The starting design is a nanobody against a DUF4326 domain-containing protein. Its CDR2 lies along an acidic, helical stretch of the target, while CDR3 reaches over the neighbouring loops. Nothing here has been tested at the bench: the structures and all changes in binding are computed.

Target sequence: MKVVHFKKEPYDVYIGRPGKWGNPFEVKDHGRGNCIELFEDDLYVRLIEGDIAEDELLELDGKTLGCWCKPRPCHGDVYVKVIGRIKLFRKLGKSFTEYLRQTYAKSSCKT

Starting design: DVQLVESGGGLVQPGGSLRLSCAASGFTLFRYRMGWFRQAPGKEREFIGTISRLVNSRWYAVSEKGRFTISRDNSKNTLYLQMNSLRPEDTAVYYCARYERRPSGGGYYYWGQGTLVTVSS

Folding the sequences together gives this model.
């Protein structure tokens, strides 16, 4: 599973906007340097709340993702990381989503 | 009819603190991601931070980390921005906004009228 520039290399899935895999946190709203990290946090929240299932994310596993941003960092790198974590947890007989719930429960209780 | 009404702005000395409120009507605030923004005279609107729906995960722009805190009180359907260690450059009109996730891309489509914060001796 890798992320490429959609005009420079062949790809299986386009992950830009419009579409379900796009980063909905735009630079014009949030400023430079905020959108990818916010995207990652929001993806964890969506997993915890059941808005997206792990099996939906696993649809991207083993595929080449096309984006606008490469070779710069992009939200596609978040998909690669998160899917890798889901697979690792499952290999160990564990749930990444449940791990996230426990992590966010500790943070949410303080504020 | 979705409405957001900011309040709590005013004149404050440098180093002071202020808590802004954003009263929501026409929807349940807890069910939506909310954001705080500001706009200084002659400048573009600047993102401050956001709070997720339901689990209240908070995320702040790097420049604002450590001084500002977003919270909400679901029983009052109200969002808050606690601002500490205020500086003259924090002088701006402050806005709350409701985030909408859409297939074409997300954005903030519902805004309050703003509340003015002036930080000056």
């Amino acid at each position: 599973m890798k992320v490429v520039h959609f005009k420079k290399e062949p790809y299986d899935v386009y992950i830009g906007r419009p579409g379900k895999w796009g980063n909905p946190f735009e630079v014009k709203d949030h400023g430079r340097g905020n959108c990818i990290e916010l995207f990652e946090d929001d993806l964890y929240v969506r997993l915890i709340e059941g808005d997206i299932a792990e099996d939906e994310l696993l649809e991207l596993d083993g595929k080449t993702l096309g984006c606008w941003c490469k070779p710069r960092p992009c939200h596609g790198d978040v998909y690669v990381k998160v899917i890798g974590r889901i697979k690792l947890f499952r290999k160990l007989g564990k749930s990444f989503t449940e791990y996230l719930r426990q992590t966010y429960a500790k943070s949410s209780c303080k504020t | 009819d979705v409405q957001l009404v900011e309040s709590g702005g005013g004149l404050v000395q440098p180093g002071g603190s202020l808590r802004l409120s954003c009263a929501a009507s026409g929807f349940t605030l807890f069910r939506y991601r909310m954001g705080w923004f500001r706009q200084a005279p002659g400048k573009e609107r600047e993102f401050i931070g956001t709070i997720s729906r339901l689990v209240n995960s908070r995320w702040y722009a790097v420049s604002e980390k450590g001084r500002f805190t977003i919270s909400r009180d679901n029983s009052k359907n109200t969002l808050y921005l606690q601002m500490n260690s205020l500086r003259p450059e924090d002088t701006a009109v402050y806005y709350c906004a409701r985030y909408e996730r859409r297939p074409s891309g997300g954005g903030y489509y519902y805004w309050g009228q703003g509340t003015l914060v002036t930080v000056s001796s």

Numbering is sequential along each chain, not by an antibody scheme. The binder's Arg33 and Arg101 form salt bridges with target Asp42, and its Arg53 with target Glu49 and Asp51. Binder Trp59 rests on the target's Asn34, Glu37 and Leu38, and binder Tyr99 on target Phe25. Each trial makes replacements in the best binder so far, called the parent.

## Trial 1

With lysine in place of Arg33, asparagine in place of Arg58 and leucine in place of Pro103, predicted binding is far weaker. No reliable pose emerges. Arg33 touches both Phe25 and Asp42 of the target, and lysine, though still positive, may be a poor substitute for its flat guanidinium group.

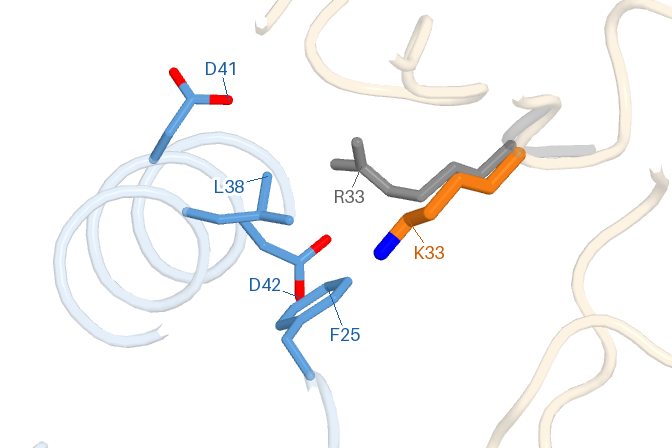
Lysine (orange) in place of Arg33 (gray), laid onto the parent's pose, with target Phe25 and Asp42 (blue). These views use one predicted model apiece and draw its polar contacts as dashes; the text goes by what most predictions agree on, which may be fewer bonds.

## Trial 2

Alanine in place of Tyr99, glycine in place of Arg101 and asparagine in place of Gly106 come out far behind in the prediction. The variant cannot be placed with confidence, plausibly because it lacks two side chains that meet target Phe25 and Asp42.

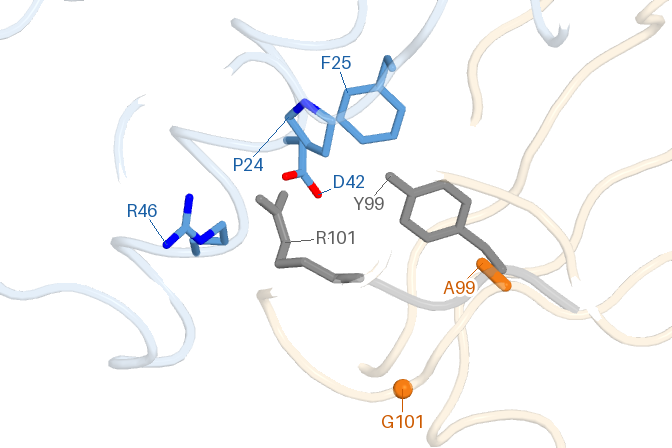
Glycine and alanine in place of Arg101 and Tyr99, laid onto the parent's pose, near target Phe25 and Asp42.

## Trial 3

Tryptophan in place of Arg33, aspartate in place of Arg101 and tryptophan in place of Gly106 greatly weaken predicted binding. The pose is uncertain, but target Asp42 loses both arginine partners and may repel the new aspartate.

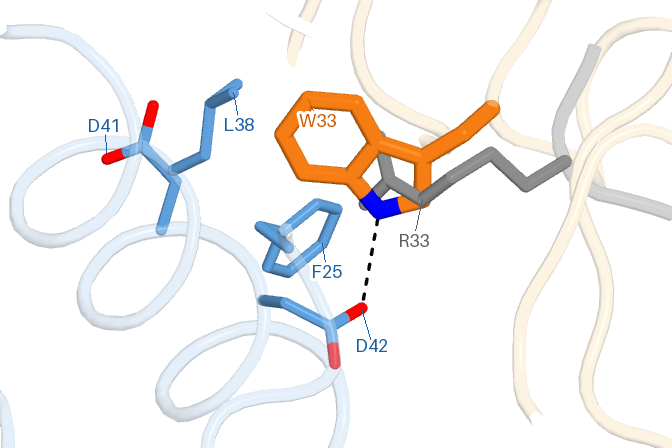
Tryptophan in place of Arg33, beside target Phe25 and Asp42.

## Trial 4

Leucine in place of Arg58, asparagine in place of Trp59 and tryptophan in place of Arg101 fall far behind in the prediction. Again there is no dependable pose. Losing Trp59's broad ring on the target helix and Arg101's salt bridge could each contribute.

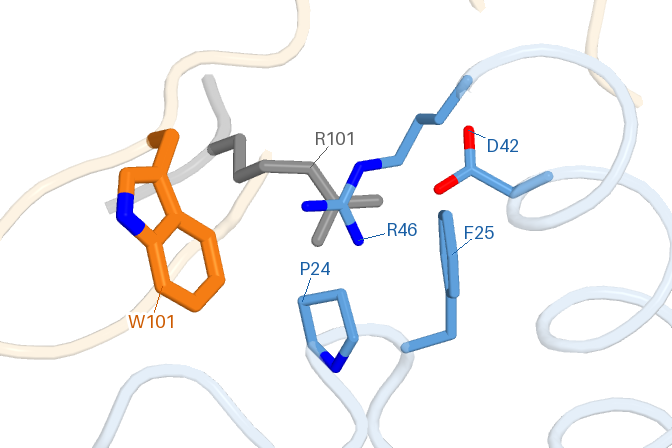
Tryptophan in place of Arg101, laid onto the parent's pose, near target Asp42 and Arg46.

## Trial 5

With tyrosine in place of Arg33, arginine in place of Ser57 and glutamine in place of Arg58, predicted binding is far stronger. This variant becomes the parent.

Tyr33 gives up the salt bridge but lies against target Phe25, Leu38 and Asp42, hydrogen bonding to target Asp41 and the backbone of Asp42. A ring tipped with a hydroxyl seems to suit this partly greasy, partly polar site. Arg57 trades serine's bond to target Asp41 for a salt bridge with target Glu37 and a hydrogen bond to target Tyr104, while Gln58 makes no lasting contact. Nearby, binder Ser52 picks up target Asp41, and binder Arg53 switches from target Asp51 to Asp42. The replacements arrive together, so none takes sole credit.

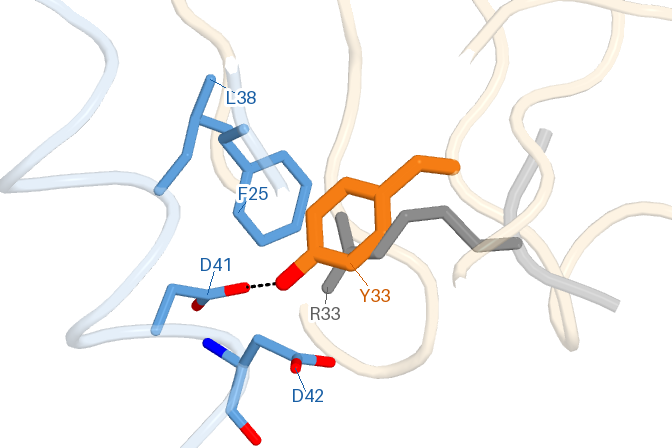
Tyrosine in place of Arg33, among target Phe25, Leu38, Asp41 and Asp42.

## Trial 6

Glutamine in place of Thr50 and phenylalanine in place of both Val55 and Ser104 leave predicted binding much weaker. Phe55 adds packing on target Val45 and Ile48, and Gln50 bonds to target His30. However, binder Arg53 and Arg57 lose their links to target Asp42 and Tyr104, which may outweigh those gains.

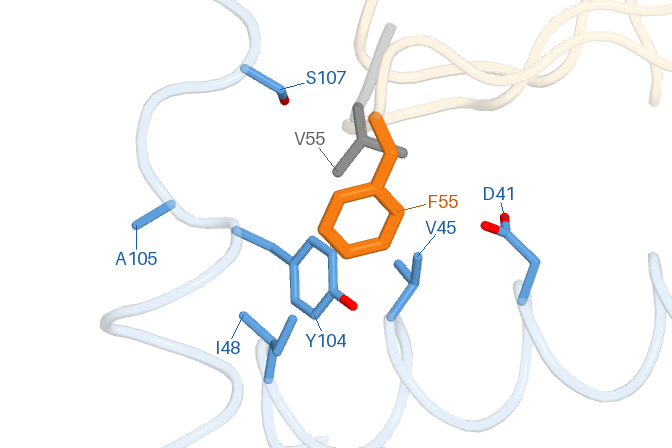
Phenylalanine in place of Val55, by target Val45, Ile48 and Tyr104.

## Trial 7

This trial puts isoleucine in place of Tyr33, tyrosine in place of Leu54 and serine in place of Tyr108, and comes out far behind in the prediction. Ile33 still touches target Phe25 and Asp42 but cannot supply tyrosine's hydrogen bonds, a likely cost. Binder Ser108 also lets go of target Asp29 and His30.

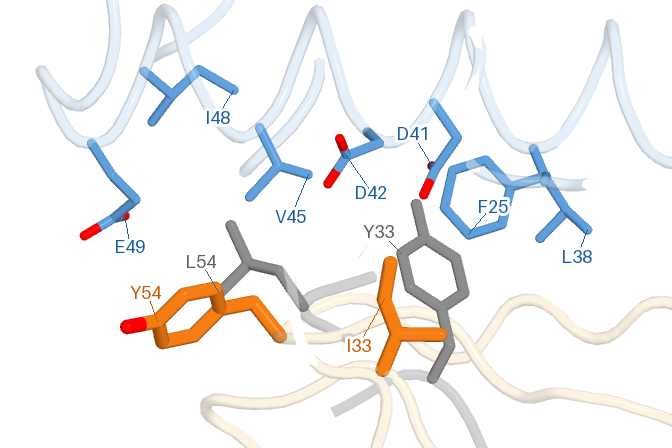
Isoleucine and tyrosine in place of Tyr33 and Leu54, with target Phe25, Asp42 and Glu49.

## Trial 8

Tyrosine in place of Arg53, serine in place of Leu54 and glycine in place of Arg102 weaken predicted binding. Tyr53 stays on target Val45, but a hydrogen bond to target Asp42 replaces salt bridges to that residue and Glu49. This acidic patch appears to prefer a positive partner.

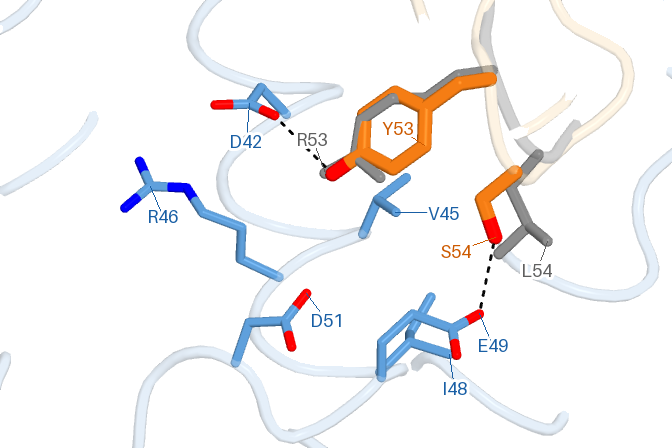
Tyrosine and serine in place of Arg53 and Leu54, near target Asp42, Val45 and Glu49.

## Trial 9

Arginine in place of Gln58, leucine in place of Gly107 and serine in place of Tyr108 come out ahead in the prediction, and all three carry forward into the new parent.

Where glycine only grazes target Asp29, Leu107 settles on target Pro24 and Phe25, a natural surface for a hydrophobic side chain. Tyr108's contacts disappear, but binder Tyr99 and Tyr109 now hydrogen bond to target His30 and Asp29 respectively, perhaps compensating. Binder Arg53 also regains target Asp51, while Arg58 merely brushes target Thr111.

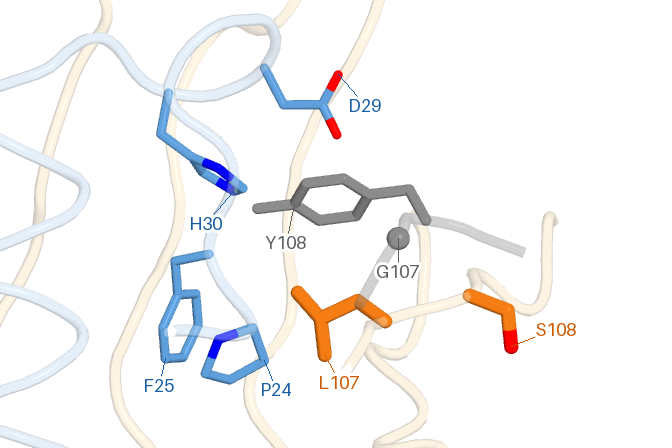
Leucine and serine in place of Gly107 and Tyr108, with target Pro24, Phe25, Asp29 and His30.

## Trial 10

With serine in place of Arg58, histidine in place of Ser104 and valine in place of Leu107, predicted binding is about level, so the parent stays. Val107 holds on to target Pro24. The pose shifts, and new contacts with target Asp41 may offset lost salt bridges from binder Arg31 and Arg53.

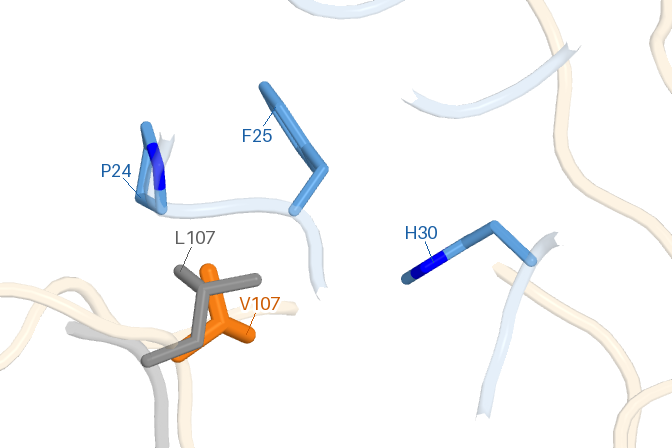
Valine in place of Leu107, beside target Pro24 and Phe25.

## Trial 11

Histidine in place of Tyr33, threonine in place of Ser52 and proline in place of Tyr99 make predicted binding far weaker. No trustworthy pose results. Both tyrosines that touch target Phe25 are gone, and proline may also distort CDR3.

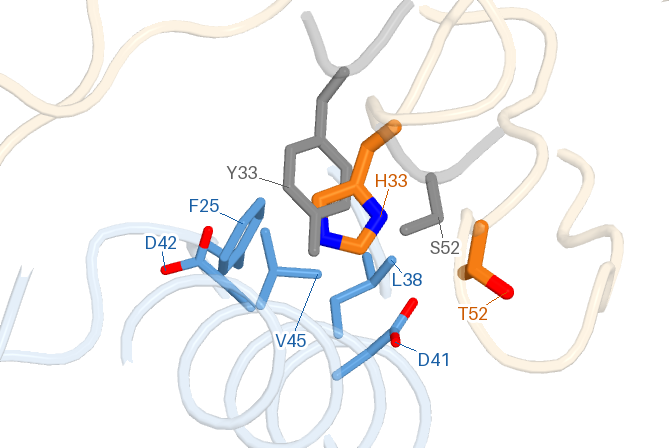
Histidine and threonine in place of Tyr33 and Ser52, near target Phe25 and Asp41.

## Trial 12

Leucine in place of Tyr33, alanine in place of Ser52 and leucine in place of Arg101 trail the parent in the prediction. Both leucines reach target Phe25, but the old side chains' polar links to target Asp41 and Asp42 vanish. Hydrophobic contact alone seems insufficient here.

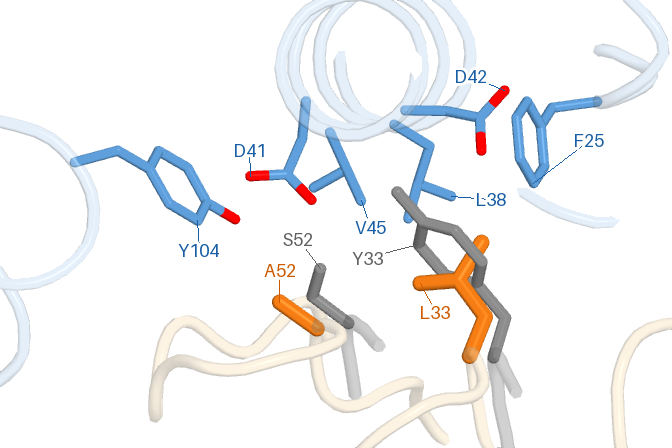
Leucine and alanine in place of Tyr33 and Ser52, by target Phe25, Asp41 and Asp42.

## Trial 13

With phenylalanine in place of Val55, histidine in place of Tyr99 and glutamine in place of Ser104, predicted binding is weaker. His99 keeps the hydrogen bond to target His30, but Gln104 loses a backbone bond to target Gly19. As in trial 6, Phe55 accompanies the loss of binder Arg57's bond to target Tyr104, possibly through crowding.

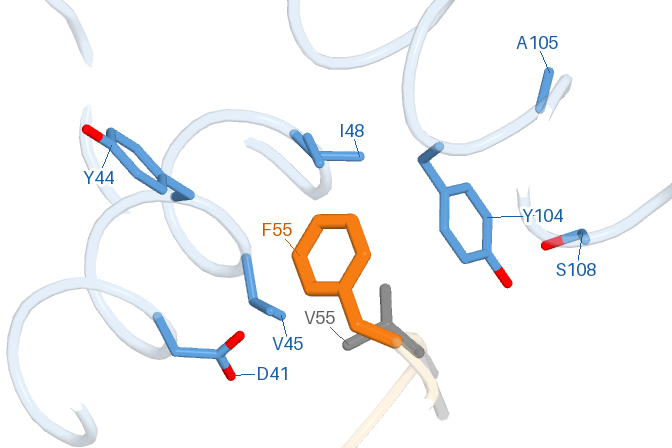
Phenylalanine in place of Val55, with target Val45, Ile48 and Tyr104.

## Trial 14

Methionine in place of Leu54, tryptophan in place of Tyr99 and threonine in place of Ser104 land far behind in the prediction. Despite its size, Trp99 scarcely meets target Phe25 and His30, suggesting that it fits poorly where tyrosine packs and hydrogen bonds. Met54 keeps target Val45 but loses target Glu49.

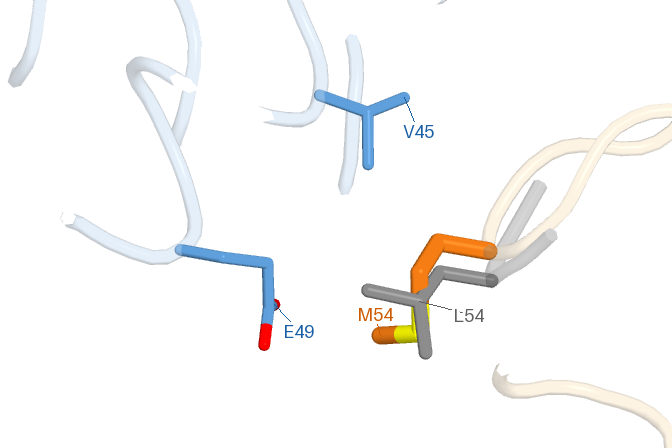
Methionine in place of Leu54, beside target Val45 and Glu49.

## Trial 15

Glycine in place of Arg53, tryptophan in place of Leu54 and aspartate in place of Ser104 give weaker predicted binding. Trp54 gains packing on target Tyr104 and a hydrogen bond to target Glu49, apparently too little to repay Arg53's lost salt bridges.

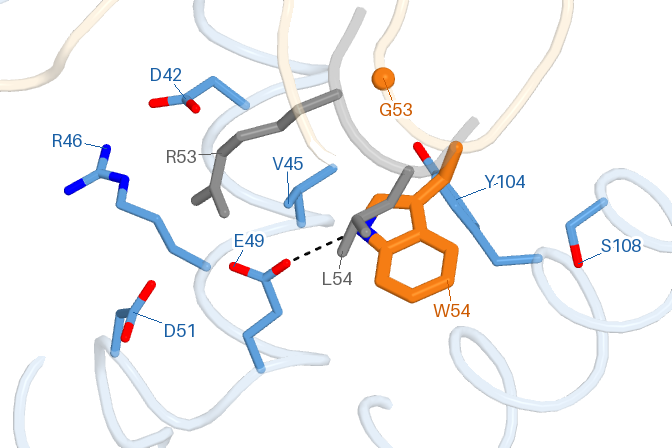
Tryptophan and glycine in place of Leu54 and Arg53, near target Asp42, Glu49 and Asp51.

## Trial 16

With glutamate in place of Arg53, arginine in place of Tyr99 and threonine in place of Ser104, the variant is far behind in the prediction. Its pose is unresolved. Glu53 would probably face the target's Asp42 and Asp51 with a like charge, and Arg99 offers target Phe25 no aromatic ring.

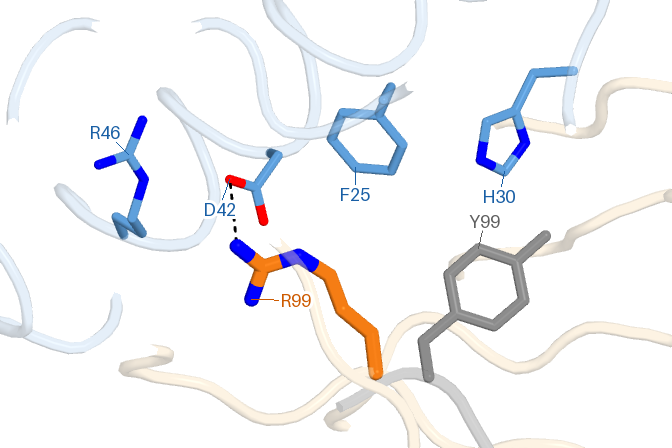
Arginine in place of Tyr99, by target Phe25 and His30.

## Trial 17

Methionine in place of Ser52, glycine in place of Trp59 and phenylalanine in place of Tyr99 weaken predicted binding. Met52 covers target Glu37, Leu38 and Asp41, much of the surface that Trp59 vacates, perhaps softening the loss. Yet the old side chains' hydrogen bonds go, the pose shifts, and binder Arg31 and Arg53 lose their salt bridges.

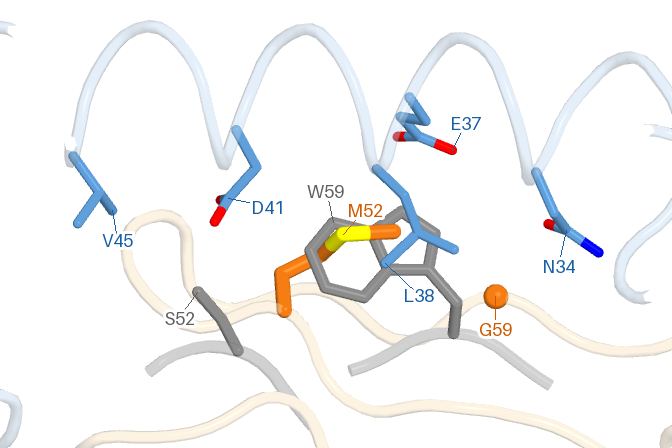
Glycine and methionine in place of Trp59 and Ser52, along target Asn34, Glu37, Leu38 and Asp41.

## Trial 18

Phenylalanine in place of Leu54, tyrosine in place of Val55 and threonine in place of Ser104 leave predicted binding essentially unchanged, and the parent is kept. Phe54 preserves the packing on target Val45 and Glu49, and Thr104 the backbone bond to target Gly19. Tyr55 exchanges the target's Tyr104 for its Val45, Ala105 and Ser108, so this edge seems able to accommodate rings.

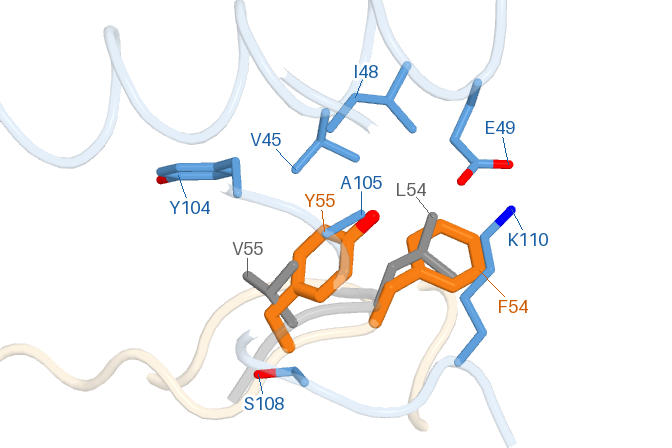
Tyrosine and phenylalanine in place of Val55 and Leu54, near target Val45, Glu49 and Ala105.

## Trial 19

With phenylalanine in place of Tyr33, valine in place of Ser52 and tryptophan in place of Leu107, predicted binding is much weaker. Trp107 touches the same target residues as leucine, but Phe33 and Val52 lack the hydroxyls that bond to target Asp41. Binder Arg57 and Trp59 switch their bonds from target Glu37 to Asp41. As in trial 12, the hydroxyls look important, though neither is tested alone.

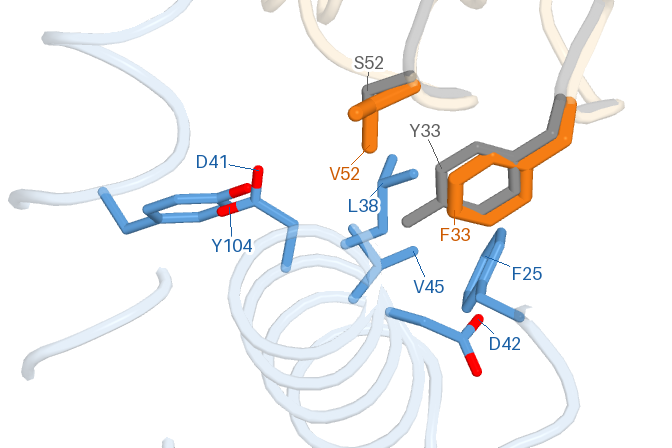
Phenylalanine and valine in place of Tyr33 and Ser52, with target Phe25, Asp41 and Asp42.

## What this target wants

The best design is the variant from trial 9, far ahead of the start in the prediction. It differs from the start by Tyr33, Arg57, Leu107 and Ser108.

Final design: DVQLVESGGGLVQPGGSLRLSCAASGFTLFRYYMGWFRQAPGKEREFIGTISRLVNRRWYAVSEKGRFTISRDNSKNTLYLQMNSLRPEDTAVYYCARYERRPSGGLSYYWGQGTLVTVSS

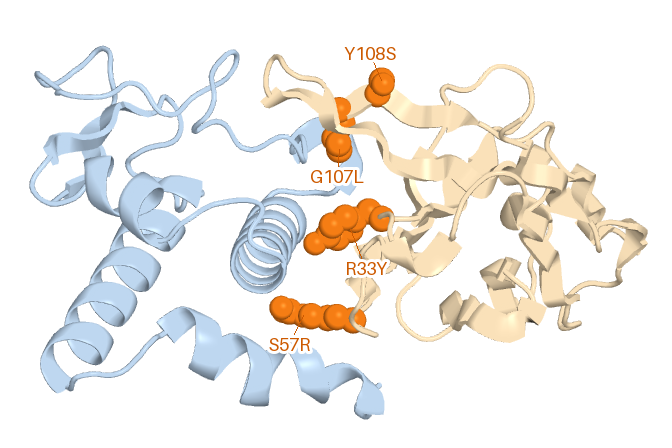
The final complex, with the target pale blue, the binder pale orange and side chains that differ from the start as orange spheres.

The predictions favor a binder that covers the target's hydrophobic residues while giving the acids beside them polar partners. At the centre, that means tyrosine at binder position 33 and serine at 52, both bonding to target Asp41. Arginines at binder positions 31, 53, 57 and 101 answer the target's Glu37, Asp42, Glu49 and Asp51. Binder Trp59 spreads over the helix, and binder Tyr99 and Leu107 cover the patch around target Phe25.

Binder positions 54, 55, 58 and 104 appear more forgiving, although extra bulk there brings no predicted gain. Judging from these grouped replacements, the predictions favor keeping the hydroxyls at 33 and 52 and the tyrosine at 99, and avoiding a small residue at 59 or a neutral or acidic one at 53 or 101.